Scientist: The target is a replication protein, and the site is a mostly helical surface with a short stretch of loop. The binder is a 75-residue minibinder.

The target sequence is: MTKDEAKLAYGLVSLYCALYKQTYNKQPVVNKYREKWAMQDVIDSVGYDRAKELLEYYFKASRTGHPISWFFYNFEKLDLTLSQTQEDKTRRELIRAKTKLMVEERNDEH

The starting binder is: SRAARIRRNTQNVYRAARRYHAGEATSDDVVYKVFDLFELLSRDKFERFGEKADKVIDDPANFDDLQRFAARNLQ

Co-folded model of the target and the binder:
Amino acid sequence: MTKDEAKLAYGLVSLYCALYKQTYNKQPVVNKYREKWAMQDVIDSVGYDRAKELLEYYFKASRTGHPISWFFYNFEKLDLTLSQTQEDKTRRELIRAKTKLMVEERNDEH
Amino acid sequence: SRAARIRRNTQNVYRAARRYHAGEATSDDVVYKVFDLFELLSRDKFERFGEKADKVIDDPANFDDLQRFAARNLQ
């Protein structure tokens, strides 16, 4: 792990702490300099941008406690679920855009 | 020397933490100075020093504990 990689991993642990505080109005018990190693494993698996996205998604799901260890052990499950949700949302948005276009074409004929 | 770099970078952390509590720097400035020690300290010493530096960010009363740790444990 390089210094730059370690800073990015530390940054995502800091994001976890911020999201936890937003959710529970208290700080989680974590050592950001220790937890960065497990966060680096997540980053190595899915990339930094996706790791961040999964972490944000984790806190949108209804869970008791949102432990950081659950995230580290289950990020792949979150990745699958989020991918399915995003595909479904994209499909619905496409349908709405297509419907809007068809309505506009009808109005223009008049 | 390595020992000199450890001493210099440790003092940079203290300066950044003082500036932070004076409203002259951000907490990121402190964390970045801690990471200047990343390649100079053992994993255990880096993690323990960093955790204590984070506690100084939270409350300047923790400065003495950070400085004592560094004096006893860092080269």

What does the site offer?

Colleague: The target's helices present basic K3, K7, K32, R34 and K36, aromatic Y10, Y33 and W37, and small A6. The loop adds V30 and N31. Every structure and binding effect we discuss is computed, not measured.

Scientist: The first candidate pairs F38E in the binder's helix 2 with E51D in helix 3. Is it a better binder than the start?

Colleague: Yes, it's predicted to be far better. The start has no reliable placement on the target. Now E38 forms a salt bridge with target K36, and D51 rests against target N31. An acid plausibly suits that lysine better than phenylalanine does, but the swaps arrive together, so neither gets sole credit. This becomes the working design.

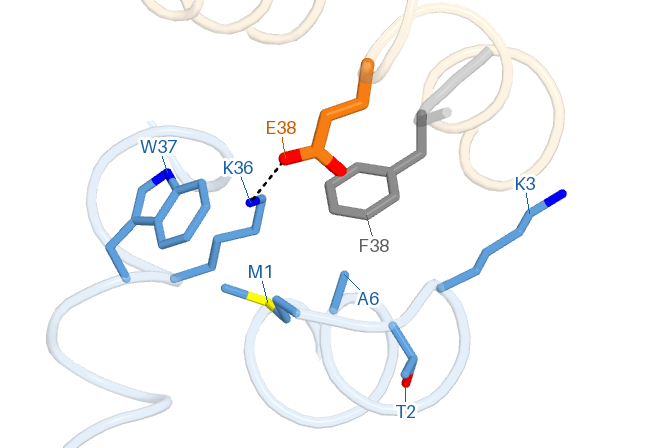
F38E near target K3, A6, K36 and W37, with the old side chain gray, the new one orange and target residues blue. Dashes in these pictures mark polar contacts in a single prediction; the description keeps to bonds found in a majority of the models.

Scientist: Is G50Y, in helix 3, likely to make the binder stickier?

Colleague: No, it's predicted to be far less sticky. G50 only grazes target Y33, and with tyrosine there, no convincing complex emerges. There is probably too little room for a ring.

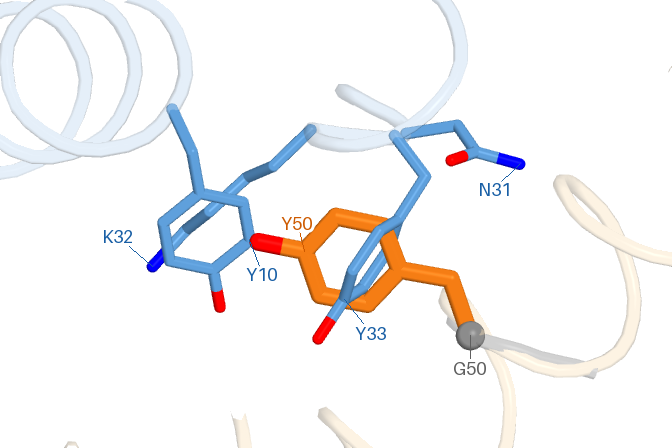
G50Y laid onto the working design's pose, near target Y10, N31, K32 and Y33.

Scientist: Is V34W with D54Y harmful or helpful?

Colleague: Very harmful, the predictions say. V34 in helix 2 leans on target Y33, while D54 in helix 3 sits against target Y10 and Y33 and hydrogen-bonds to both. The candidate has no dependable pose. Either large ring could crowd those tyrosines.

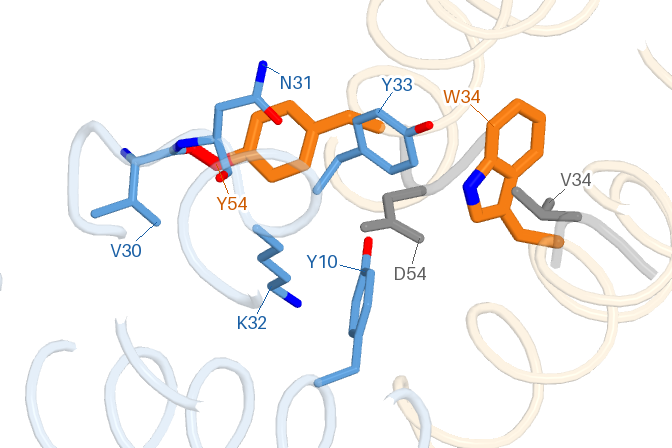
D54Y and V34W near target Y10, N31 and Y33.

Scientist: Would R43A, in helix 3, tighten or loosen the grip?

Colleague: Neither, going by the model. R43 lies against target W37, whereas alanine makes no lasting contact, and binder E47 also loses its hydrogen bond to W37. Those contacts seem dispensable here. With nothing gained, the working design keeps R43.

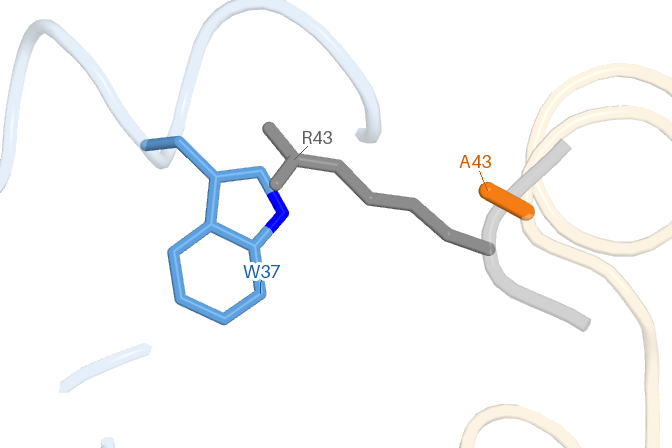
R43A beside target W37.

Scientist: Is E38G with E47D bad news for binding?

Colleague: Yes, it's predicted to be very bad news. Glycine removes the acid that pairs with target K36 and may weaken helix 2. Aspartate shortens E47, a helix 3 residue that reaches target N31, Y33, R34 and W37. The binder can't be placed reliably, and this pair alone doesn't divide the blame.

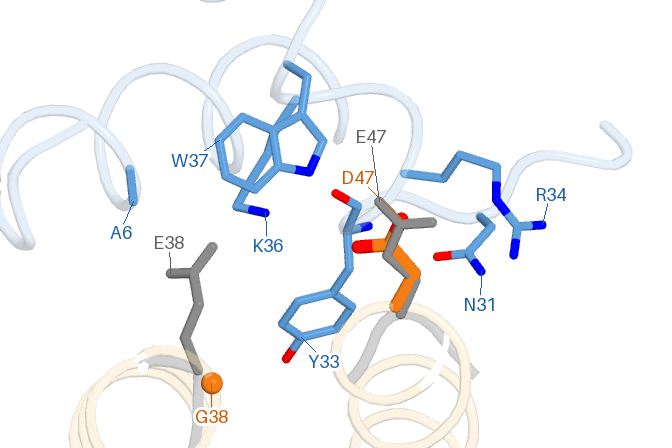
E47D and E38G near target N31, Y33, R34, K36 and W37.

Scientist: After E47D alone, does the binder attach better?

Colleague: No, it's expected to attach less well. D47 keeps the backbone hydrogen bond to target N31 and still touches Y33 and R34, but loses the R34 salt bridge and the W37 hydrogen bond. Binder D54 also stops packing against target Y10. The charge is unchanged, so reach probably matters. This milder loss suggests E38G adds damage in the previous pair.

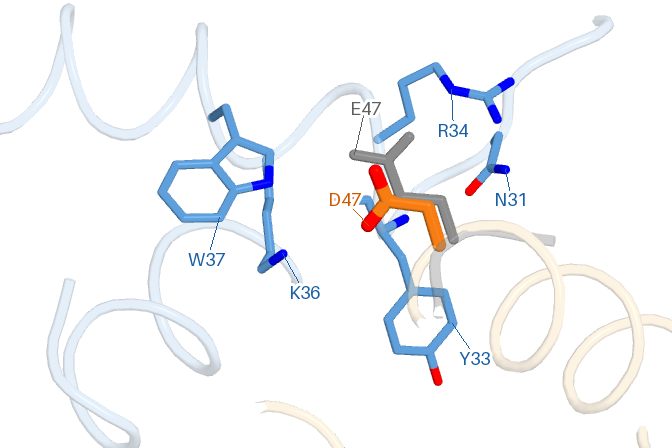
E47D near target N31, Y33, R34 and W37.

Scientist: Is the candidate with D44Q and E47D a better binder than the working design?

Colleague: No, it's computed to be far poorer. D44 in helix 3 just brushes target R34, and Q44 holds no contact. D47 retains only its backbone bond to target N31 and packing against R34, and binder D54 again loses its packing with target Y10. D44Q seems to deepen the loss, perhaps by removing negative charge near the arginine.

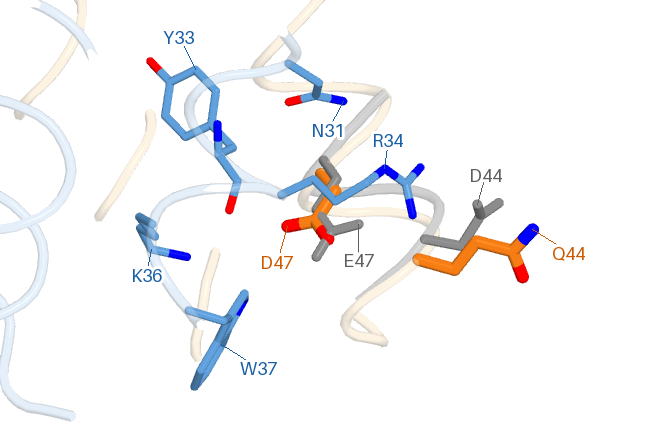
E47D and D44Q near target N31, Y33, R34 and W37.

Scientist: Would D54I make the binder stickier?

Colleague: No, much less sticky in the prediction. Isoleucine's side chain can't replace the aspartate's hydrogen bonds to target Y10 and Y33, and no clear binding arrangement remains. Those tyrosines seem to want a polar partner here.

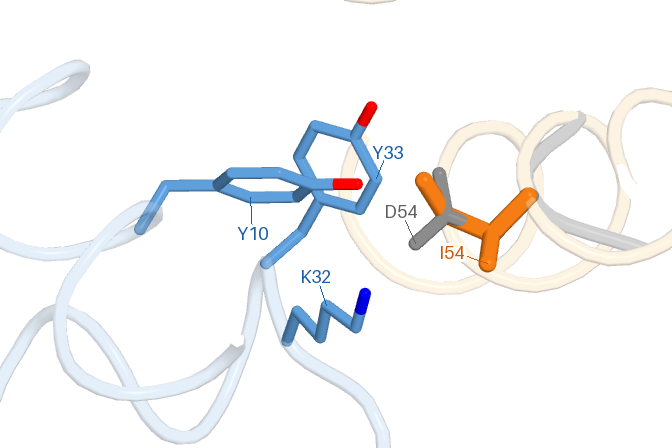
D54I laid onto the working design's pose, near target Y10, K32 and Y33.

Scientist: Do V31S and R43Y together harm or help?

Colleague: They do great harm to predicted binding. V31 in helix 2 rests on target Y10, and R43 on target W37, but the candidate has no trustworthy pose. Serine may give up useful nonpolar contact. Although position 43 tolerates alanine, a rigid ring there could also be at fault.

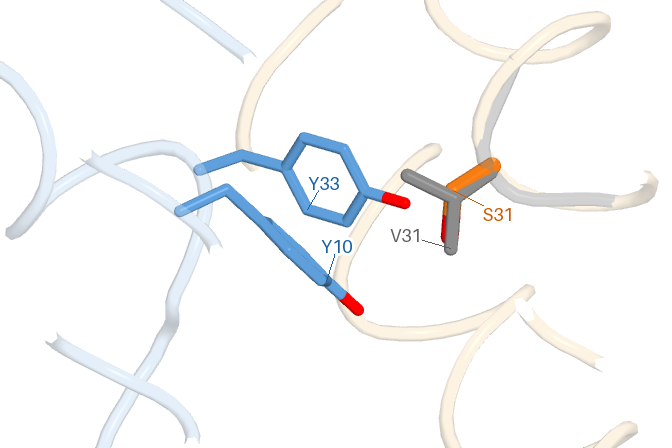
V31S laid onto the working design's pose, near target Y10 and Y33.

Scientist: Would Y32N, in helix 2, tighten or loosen the grip?

Colleague: Tighten it, by the computation. The binder's tyrosine lies against target K3 and K7 and hydrogen-bonds to K7. Asparagine keeps a hydrogen bond to K7 without the packing. A small polar group may fit more easily between the lysines, though the contacts alone don't explain the gain. N32 joins the working design.

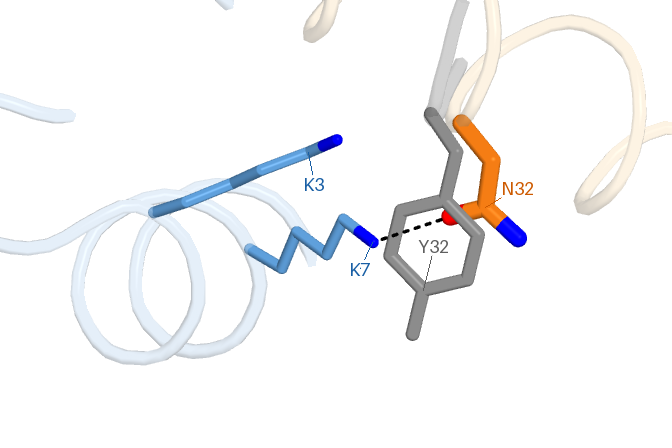
Y32N beside target K3 and K7.

Scientist: Is F35I with E47H bad news?

Colleague: Yes, very bad news for modelled binding. F35 in helix 2 nestles among target K3, A6, K7, Y10, Y33 and K36, while isoleucine reaches only K7 and Y10. H47 keeps its backbone bond and packing but loses the salt bridge to target R34 and the hydrogen bond to W37. Binder N32 also lets go of target K7. Both a poorly filled hollow and the missing charge could contribute.

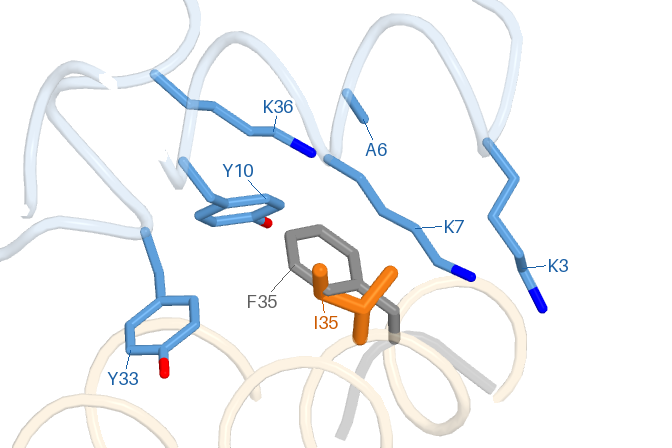
F35I among target K3, A6, K7, Y10, Y33 and K36.

Scientist: Does the binder attach better after F46I, in helix 3?

Colleague: No, it's predicted to attach far less well. F46 presses against target Y33, and with isoleucine the binder's position becomes uncertain. A shorter, branched side chain probably can't reproduce the ring's fit.

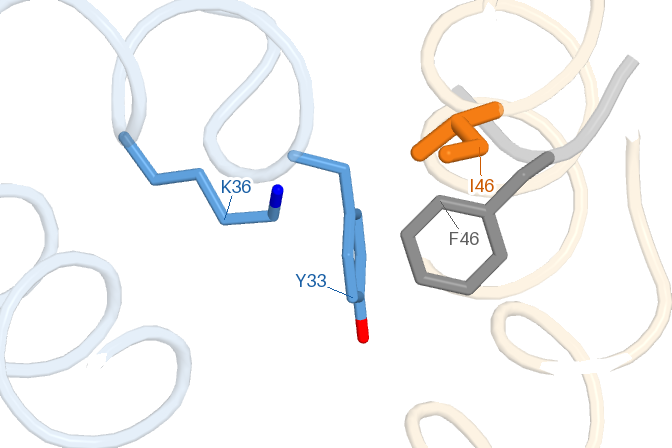
F46I laid onto the working design's pose, near target Y33 and K36.

Scientist: Do D44Y and E47N make a better binder?

Colleague: No, a far poorer one in the model, with no reliable pose. Two acids near target R34 disappear, including its salt bridge partner, E47. Asparagine is both neutral and shorter, so the result fits a need for charge and reach, though tyrosine's bulk may matter too.

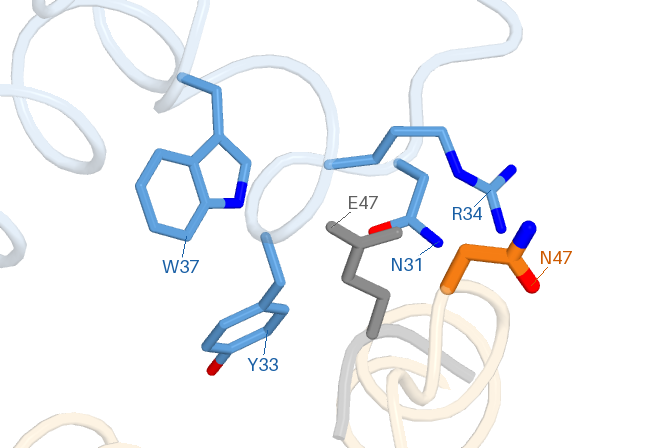
E47N laid onto the working design's pose, near target N31, Y33, R34 and W37.

Scientist: Is V34Y likely to make it stickier?

Colleague: No, it's expected to be far less sticky. Valine fits against target Y33, while tyrosine leaves no credible complex. As with the tryptophan candidate, a large ring may not fit, and here no second swap clouds the result.

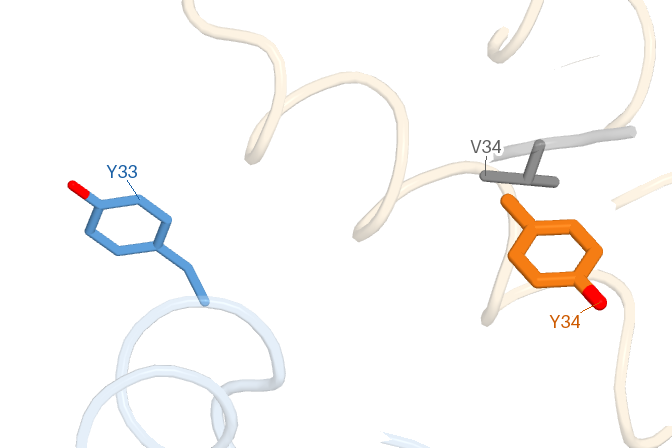
V34Y beside target Y33.

Scientist: Is D54F harmful or helpful?

Colleague: Severely harmful, as computed. Phenylalanine can't supply the hydrogen bonds to target Y10 and Y33, and the binder has no settled placement. Every candidate with a larger, uncharged residue here fares badly, suggesting that a compact acid suits the two hydroxyls.

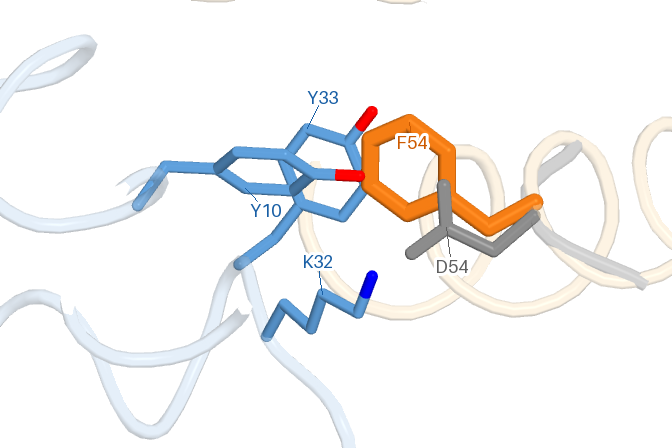
D54F laid onto the working design's pose, near target Y10, K32 and Y33.

Scientist: Would R43L with F46Y tighten or loosen the grip?

Colleague: Loosen it greatly, the model says. R43 meets target W37 and F46 meets target Y33, but the candidate can't be positioned with confidence. The added hydroxyl may be unwelcome in a snug spot, though leucine's effect can't be separated from it.

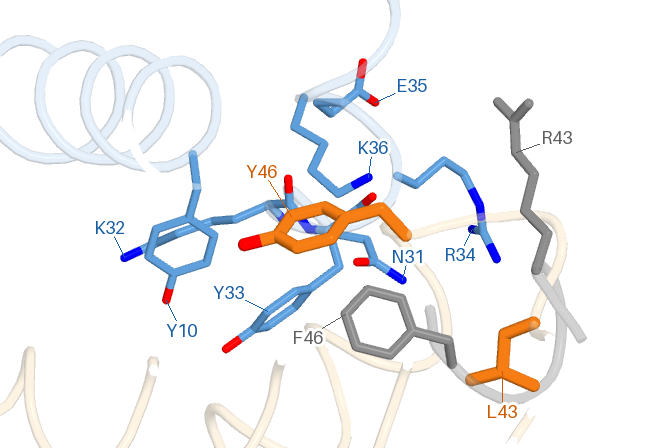
F46Y and R43L laid onto the working design's pose, near target Y33, R34 and K36.

Scientist: Is S27K with N32D, both in helix 2, bad news?

Colleague: No, it's good news for predicted binding. N32 has only its hydrogen bond to target K7, whereas D32 forms salt bridges with K3 and K7 and a backbone hydrogen bond to K3. Position 27 makes no steady contact as serine or lysine. The new charge pairing is a plausible reason, but no candidate isolates it. Both swaps enter the working design.

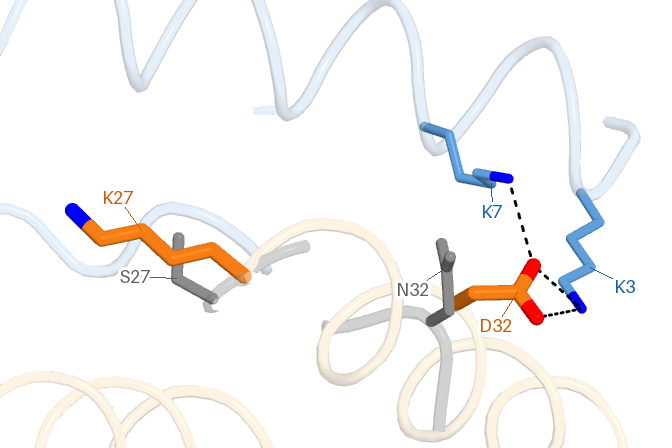
N32D and S27K, with target K3 and K7.

Scientist: After E39D, in helix 2, does it attach better?

Colleague: No, it's expected to attach about as before. Neither acid holds a contact with the target, and the charge is preserved, which may be why length matters little. E39 stays.

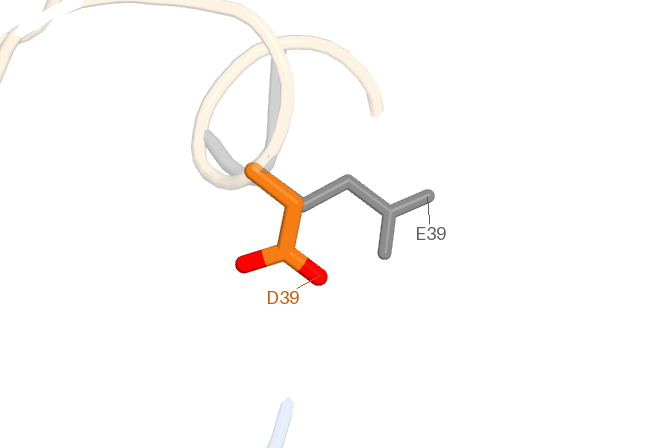
E39D, with no target residue close enough to be drawn.

Scientist: Is the candidate with E47W and G50F a better binder?

Colleague: No, it's predicted to be far poorer. Tryptophan removes the acid that pairs with target R34, and phenylalanine adds bulk where glycine skims target Y33. No dependable pose results, perhaps through lost charge, crowding or both.

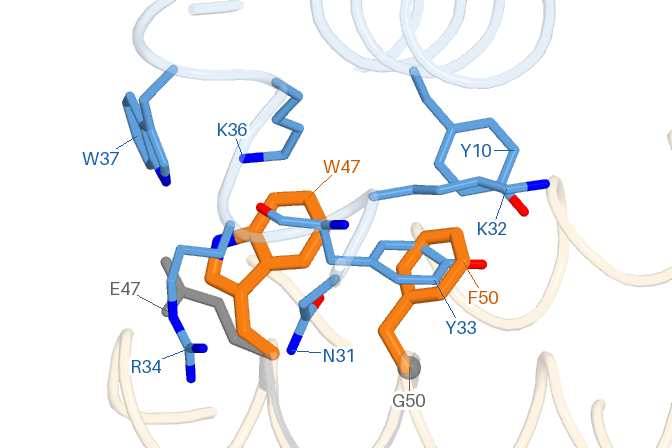
E47W and G50F laid onto the working design's pose, near target N31, Y33, R34 and W37.

Scientist: Which design comes out best overall?

Colleague: The one carrying S27K, Y32D, F38E and E51D relative to the start. It's predicted to bind far better than the start, with a confidently modelled interface.

Its sequence is: SRAARIRRNTQNVYRAARRYHAGEATKDDVVDKVFDLEELLSRDKFERFGDKADKVIDDPANFDDLQRFAARNLQ

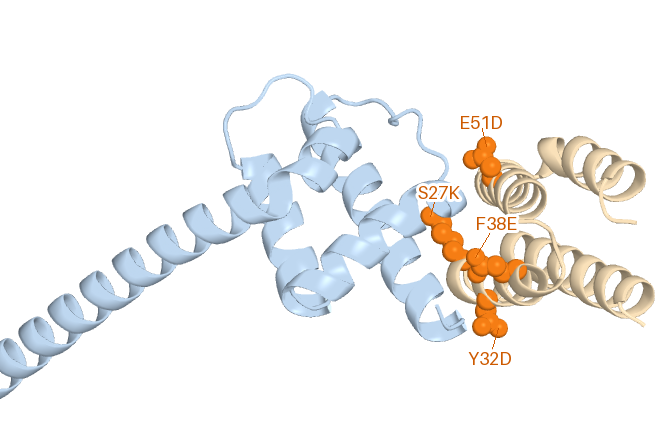
The whole final complex, with the target pale blue, the binder pale orange and side chains that differ from the start as orange spheres.

Scientist: So what does this target want from a binder?

Colleague: The predictions favor a closely fitted nonpolar center surrounded by acids. In the center, binder V31 meets target Y10, binder V34 and F46 meet target Y33, and binder F35 spans both tyrosines and their neighbors. That argues for compact nonpolar side chains at 31 and 34, and phenylalanines at 35 and 46.

Around them, binder D32 pairs with target K3 and K7, D36 with target K3, E38 with target K36, and E47 with target R34. Position 47 favors glutamate's full length. Binder D54 hydrogen-bonds to both target tyrosines, and D51 rests against target N31. The case for 31, 35, 38 and 51 comes from paired swaps, and for 36 from its contact alone.

The predictions tolerate alanine at binder position 43 and aspartate at 39. They disfavor large rings at 34 and 50, hydrophobic replacements at 54, isoleucine at 46, a shortened acid at 47, and probably removing the charge at 38, 44 or 47.